Side-chain swaps in a nanobody directed at a tail assembly chaperone

The target is a tail assembly chaperone from unclassified Caudoviricetes.

Target sequence: MAGFDAGTAVEPMDWDFTTVPGGKGKGTVPEPSTDEMKAFQREFAQIMRDGQKLEVDDDAAMKMTDAEFKKFQGEADKIGERLDVAISKLCKDSPSQEEVATLPFRVKTAFSKWLMEQFSPEGEASGTKK

Starting nanobody, numbered sequentially along its chain: EVQLVESGGGVVQPGRSLRLSCAASGFTVSESFMHWVRQAPGKGLEWIGYIFKGGNTGYNPSLKSLVTISRDDSTNTLYLQMNSLRAEDTAIYYCAKATKISFRKDDPGELDYWGKGTLVTVSS

Predicted complex (target, then binder):
Amino acid sequence: MAGFDAGTAVEPMDWDFTTVPGGKGKGTVPEPSTDEMKAFQREFAQIMRDGQKLEVDDDAAMKMTDAEFKKFQGEADKIGERLDVAISKLCKDSPSQEEVATLPFRVKTAFSKWLMEQFSPEGEASGTKK
Amino acid sequence: EVQLVESGGGVVQPGRSLRLSCAASGFTVSESFMHWVRQAPGKGLEWIGYIFKGGNTGYNPSLKSLVTISRDDSTNTLYLQMNSLRAEDTAIYYCAKATKISFRKDDPGELDYWGKGTLVTVSS
């Protein structure tokens, strides 16, 4: 079959987390729909904004009580979990939430950006900035 | 001036335990967000864990059962206890200090002051 087949027009995207220290799992990502990618982009942006609100400089960190720090840890963990869920949902459990959770946060964000680059939503042409 | 000096590395047999030290000066370890990070040959940085005031710790889930971070406030020294060492634990081990805390607590790119590292080689 040498012709164009719409059902095979998109190549599967492989992922391999075992190349990262502590990372686990490998597989392929099914192509998400345009609507699924747009929803992911919105959630990713919100996750990053909510996480940035948690940043505390050294001076403020030194003044934290133990209770305040434990609250901060809980909120930071929830940010990480939200990203794990969002990635796994977009990728239809390949990777699973648990597999994504094995990654450092910086690697999760790099994977997220890579996914968005591979499956750019309709109307988001490559080379348009703003 | 902030200084961090790691020690306690060397050659050790698989299955053994090892404790690394990090002597700190220019700041108070017990009031600081302190981390251990390692880098295996040919690999990227791997965050091990942190300790903060009040003895609060957090660990990389993949290493949690193998490591313990502690400190001695009287000597301003940070420790990393490692148990049941394996060949894949061969790495340069660094202690590091952040100047802020972020929701990206397991990201070595958020660490501002680093020691020179101490080499641990796990070999038969």

All structures and binding outcomes here are computed predictions, with no experimental measurement behind them.

1. The starting nanobody is the first template, the best design so far against which a mutant is judged. The double swap G54->S and F103->W is predicted to leave affinity about unchanged. In CDR2, S54 hydrogen-bonds to target D66, where glycine has no steady partner. In CDR3, F103 lies against target G51, Q52, A76, I79 and F105. The larger tryptophan gives up Q52, reaches target I47, M48 and L54, and hydrogen-bonds to the G51 backbone, while binder D107 loses its packing against target R106. The added contacts bring no evident gain, and the template stays.

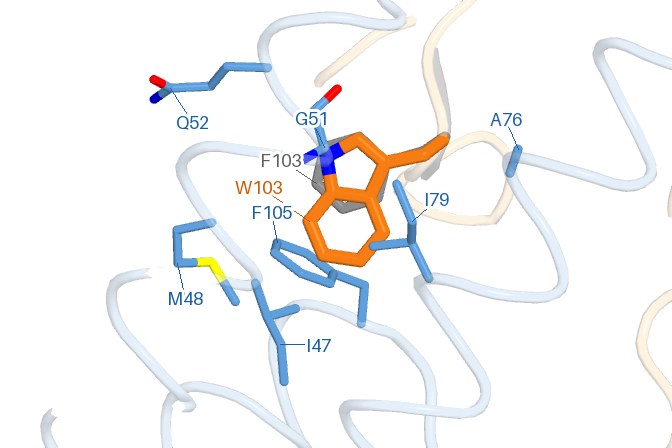
The F103->W swap among target I47, M48, G51, Q52, A76, I79 and F105, with the old side chain gray, the new one orange and target residues blue. These views use one predicted model apiece and draw its polar contacts as dashes; the description keeps to bonds found in a majority of the models.

2. The mutant with Y50->V and F52->D is predicted to be strongly affinity-lowering. In the template, both CDR2 rings rest on target F69, while Y50 hydrogen-bonds to target Q73 and F52 touches target A61. The mutant cannot be placed reliably on the target. Shrinking one ring to valine and turning the other into a carboxylate probably strips the cover from a hydrophobic patch, although the effects cannot be separated. Neither swap is kept.

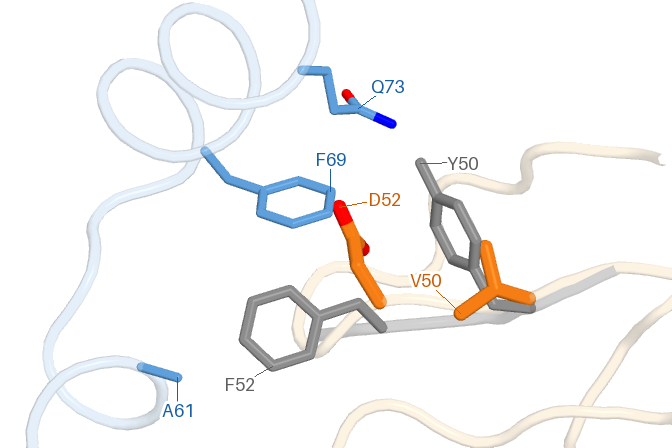
F52->D and Y50->V laid onto the template's pose, beside target A61, F69 and Q73.

3. In the mutant with G55->D and P108->V, modelled binding is preserved. Binder position 55 makes no lasting contact as either glycine or aspartate. V108 gains a contact with target R106, and binder F103 now touches target L54, but these additions make no clear difference and the template is unchanged.

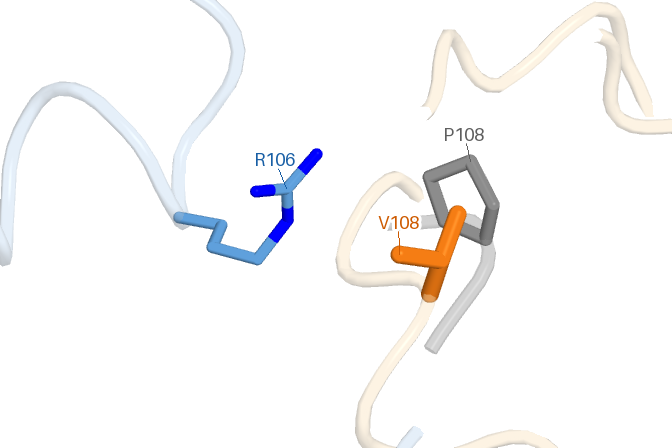
The P108->V swap beside target R106.

4. With G58->K, I101->T, F103->W and K105->P, the binder is expected to bind much more tightly. The salt bridge to target D77 passes from K105 in CDR3 to K58 in CDR2, and neighboring T57 gains a backbone hydrogen bond with target Q73. T101 keeps the main-chain pairing with target V56 and the contacts with F69 and F72, but no longer reaches A61 or M64. W103 fills the pocket lined by target I47, M48, A76, I79, G80 and F105, and hydrogen-bonds to the backbone at G51 and L54. Binder F33 gains contacts with target D58 and A61, while binder K97 loses its salt bridge to D58. Since tryptophan brings no gain in mutant 1, the relocated salt bridge is a plausible contributor, but no swap is isolated. This mutant becomes the template.

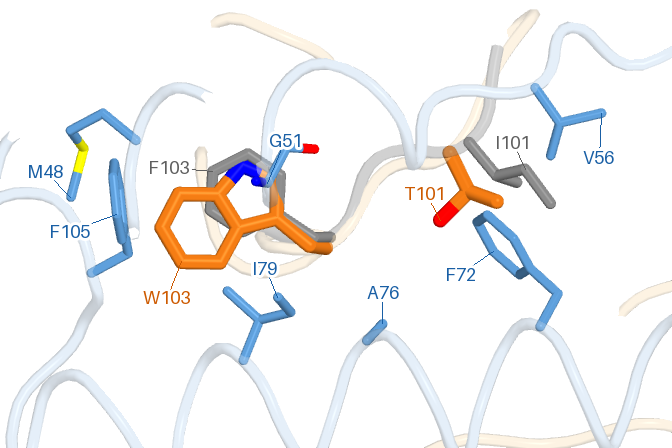
F103->W and I101->T with target M48, G51, V56, F72, A76, I79 and F105.

5. The S102->R and D106->T swaps severely compromise predicted affinity. R102 adds a salt bridge to target E55, which serine only touches, but T106 loses the aspartate's hydrogen bond to the backbone of target F105. Binder W103 also loses its contact with target I47 and its main-chain bond with L54. The new charge pair seems not to make up for a less securely seated CDR3, and the template stands.

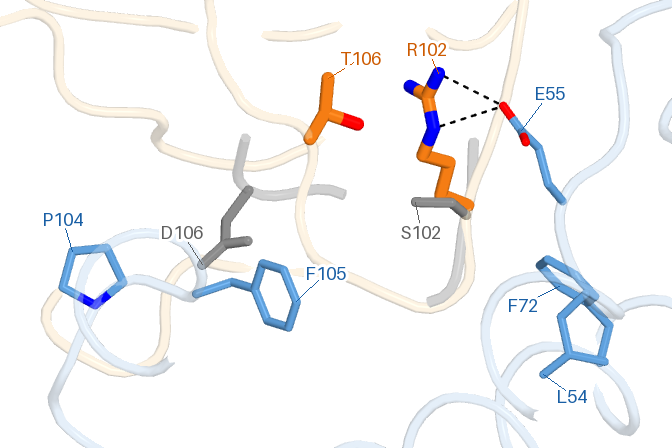
S102->R and D106->T with target L54, E55, F72, P104 and F105.

6. The mutant with K58->Y and T101->V is computed to be sharply affinity-lowering. No dependable bound structure emerges. Tyrosine cannot form the lysine's salt bridge with target D77, and valine replaces the threonine hydroxyl with a methyl group near target F69 and F72. The lost charge may matter in this setting, but the template's contacts do not fully explain so large a drop. Both swaps are discarded.

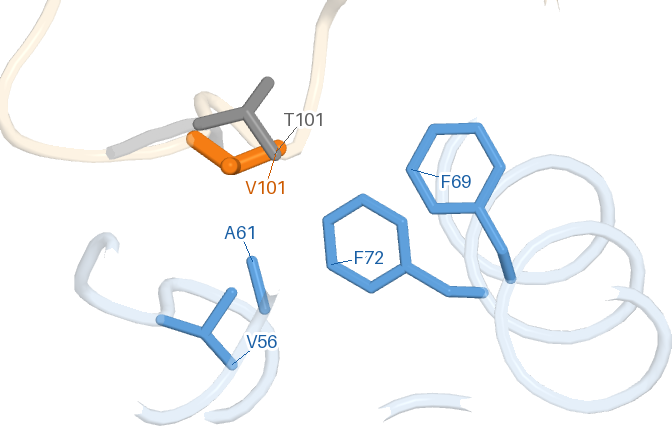
The T101->V swap with target V56, A61, F69 and F72.

7. In the mutant with N56->Q and K58->N, predicted binding is greatly diminished. Q56 keeps the asparagine's hydrogen bond to target D66 and its contact with F69, whereas the short, neutral N58 no longer engages target D77. The bond from binder T57 to target Q73 also disappears, as does the packing of binder F33 and K100 against target D58 and E55, respectively. Binder K97 regains its salt bridge to target D58, apparently to little benefit. Losing hold of D77 is the likelier cause, and the template is retained.

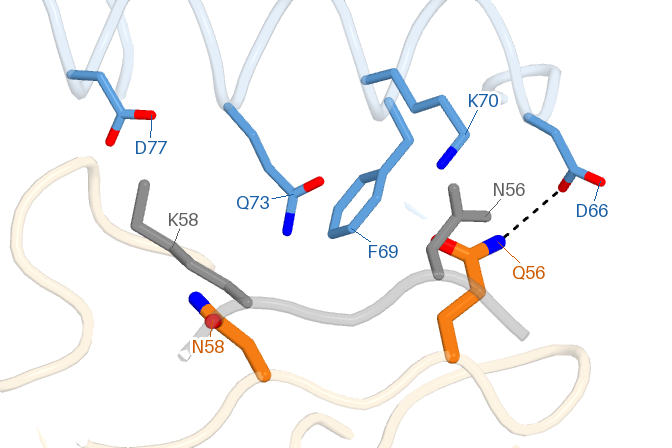
N56->Q and K58->N with target D66, F69, K70, Q73 and D77.

8. With K53->M and K97->R, the binder is expected to bind far less tightly. In the template, K53 lies against target M62 and hydrogen-bonds to the backbone of M62 and M64, while K97 only grazes target D58. A methionine side chain cannot donate those bonds, and arginine needs more room than lysine. Either could be responsible, as the mutant's position on the target is uncertain. Neither is carried forward.

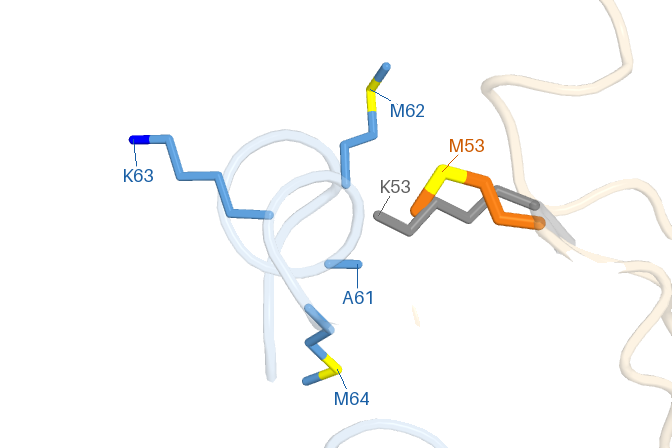
The K53->M swap with target A61, M62, K63 and M64.

9. Together, E31->F, F33->K, T99->Y and T101->V are predicted to compromise affinity heavily. In the template, E31 touches target M62, F33 covers target D58, A61 and F69, and T99 and T101 pair with the target backbone at D58 and V56. The mutant yields no trustworthy complex. A charge on the hydrophobic patch or a bulky ring beside the paired backbones could each be disruptive. The template remains.

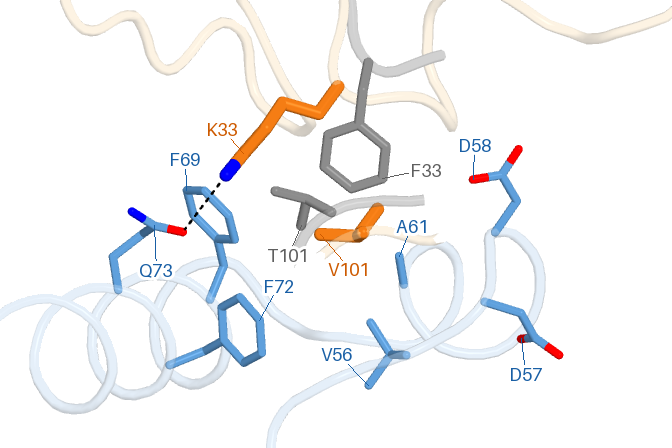
T101->V and F33->K with target V56, D57, D58, A61, F69, F72 and Q73.

10. The mutant carrying K53->Y, N56->E, S102->M and R104->L is modelled as strongly affinity-lowering. Its binding mode is unresolved, so only the template's contacts offer clues. The lysine that bonds to the backbone of target M62 and M64 is again removed, and E56 puts a negative charge where asparagine hydrogen-bonds to the acidic target D66. Both are plausible costs, though the swaps at 102 and 104, beside target E55 and F105, cannot be excluded. None is adopted.

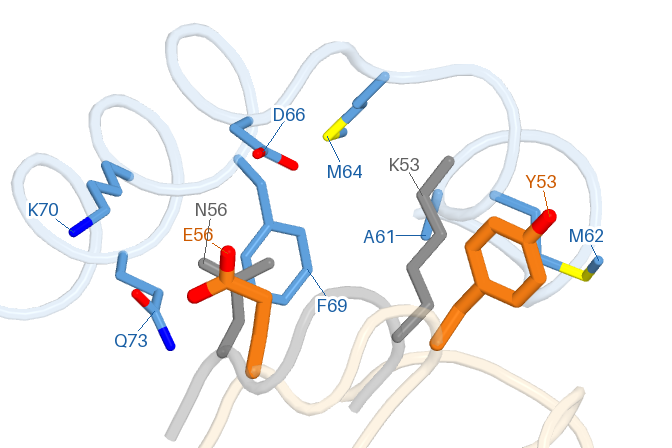
N56->E and K53->Y with target A61, M62, M64, D66, F69, K70 and Q73.

11. In the mutant with N56->I, K58->Y, T101->V and W103->F, computed binding is roughly preserved. I56 trades a hydrogen bond for packing against target D66 and K70, and still touches F69. Y58 lies against target D77 and hydrogen-bonds to it, V101 keeps the threonine's contacts, and F103 occupies the tryptophan's pocket with a shorter reach. Both swaps of mutant 6 are thus tolerated here, for reasons the contacts leave unclear. A neutral partner for D77 can apparently serve in some settings. With no gain, the template stays.

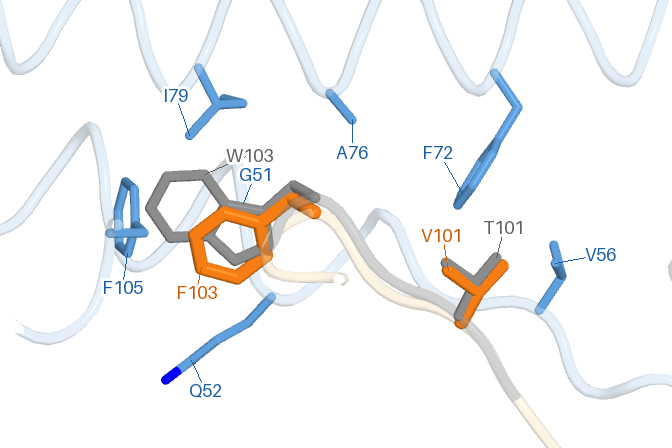
W103->F and T101->V with target G51, Q52, V56, F72, A76, I79 and F105.

12. With F52->M, T99->D, R104->Q and D107->E, much weaker binding is expected. The template's F52 ring meets target A61, M62 and F69, its T99 pairs with the backbone of target D58, and its R104 and D107 touch target F105 and R106. The mutant has no reliable placement. Loss of the ring and repulsion between binder D99 and target D58 are reasonable but untested explanations. The swaps are dropped.

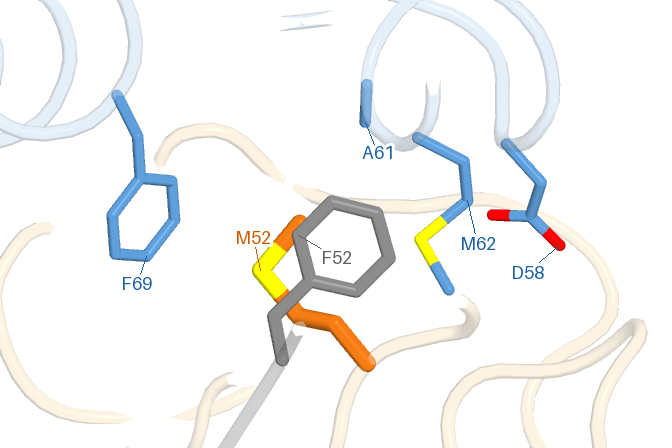
The F52->M swap with target D58, A61, M62 and F69.

13. The swaps F33->I, G54->V, T101->L and D107->E greatly compromise modelled affinity. I33 loses target F69 and only brushes D58 and A61, V54 has no steady partner, and E107 scarcely reaches target R106. Binder Y50 also loses its hydrogen bond to target Q73. L101 keeps the backbone pairing and recovers the original isoleucine's contacts with target A61 and M64, which suggests that the damage lies elsewhere, perhaps in the thinner aromatic cover over F69. The template is unchanged.

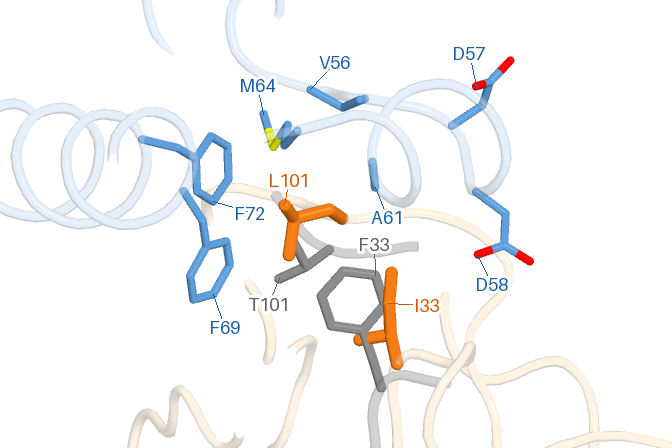
T101->L and F33->I with target V56, D57, D58, A61, M64, F69 and F72.

14. The mutant with K100->H and R104->L is predicted to be severely affinity-lowering. K100 runs along target E55 and D57 and forms a salt bridge with E55. The shorter, mostly neutral histidine makes only a backbone hydrogen bond with target D58, and binder W103 loses target I47, G80 and its main-chain bond with L54. Because L104 still touches target F105, removing the lysine from this acidic strand is the more probable cause. Neither swap is retained.

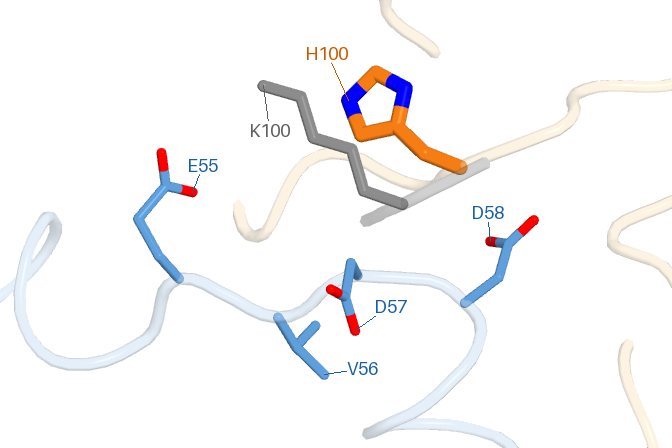
The K100->H swap with target E55, V56, D57 and D58.

15. In the mutant with G54->S and R104->M, predicted binding is enhanced. S54 turns a glancing contact with target D66 into a hydrogen bond. M104 rests on target F105 as arginine does, and binder P105 and D106 now settle against that residue too. Binder E110 is also no longer close to the like-charged target E55. A flexible nonpolar side chain may suit the F105 ring, and the serine's bond brings no net gain in mutant 1, but neither swap is tested alone. Both are kept.

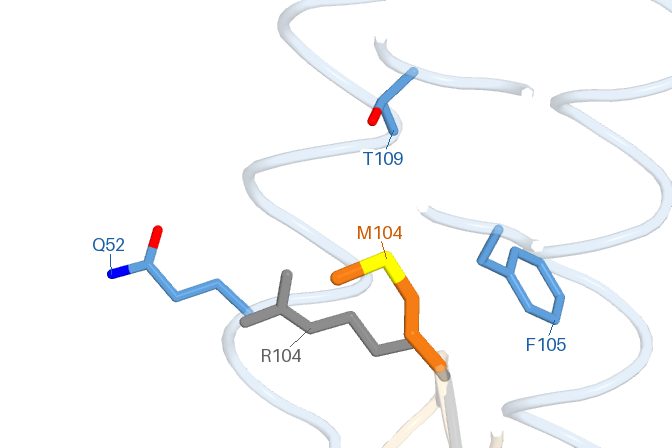
The R104->M swap with target Q52, F105 and T109.

Mutant 15 is the best design overall and is predicted to bind far better than the start, with a confidently modelled interface. It carries G54->S, G58->K, I101->T, F103->W, R104->M and K105->P.

Final sequence: EVQLVESGGGVVQPGRSLRLSCAASGFTVSESFMHWVRQAPGKGLEWIGYIFKSGNTKYNPSLKSLVTISRDDSTNTLYLQMNSLRAEDTAIYYCAKATKTSWMPDDPGELDYWGKGTLVTVSS

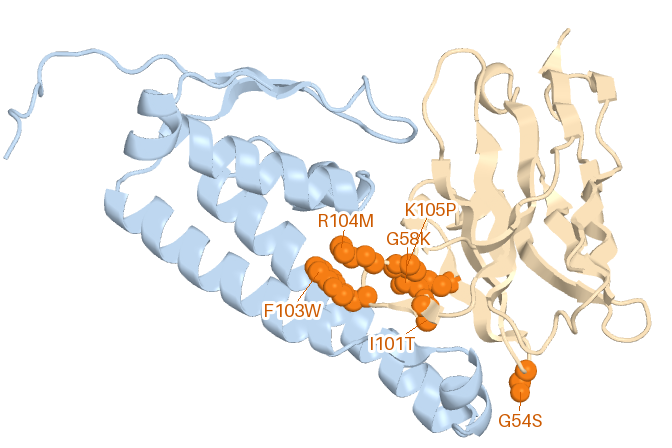
The whole final complex, with the target pale blue, the binder pale orange and side chains that differ from the start as orange spheres.

The predictions favor a binder that covers the target's hydrophobic patch at A61, M62 and F69 with aromatic rings at positions 33, 50 and 52. Around it, they favor binder K53 for the backbone of target M62 and M64, and a side chain at 58 able to bond to target D77, either lysine or, in one combination, tyrosine. A serine at 54 can engage target D66.

In CDR3, binder positions 99 and 101 pair with the target backbone at D58 and V56, with threonine at 99, a compact branched residue at 101, and a lysine between them facing target E55. Position 103 calls for an aromatic ring in the pocket between the target's helices, where tryptophan reaches furthest but phenylalanine also serves. Binder M104, P105, D106 and D107 complete the interface at target F105 and R106.

The predictions disfavor removing the rings over target F69, replacing binder K53, K100 or D106, leaving target D77 unpartnered, and placing acids beside target D58 or D66. Each of these cautions is inferred from combined swaps, whose effects can depend on the rest of the sequence.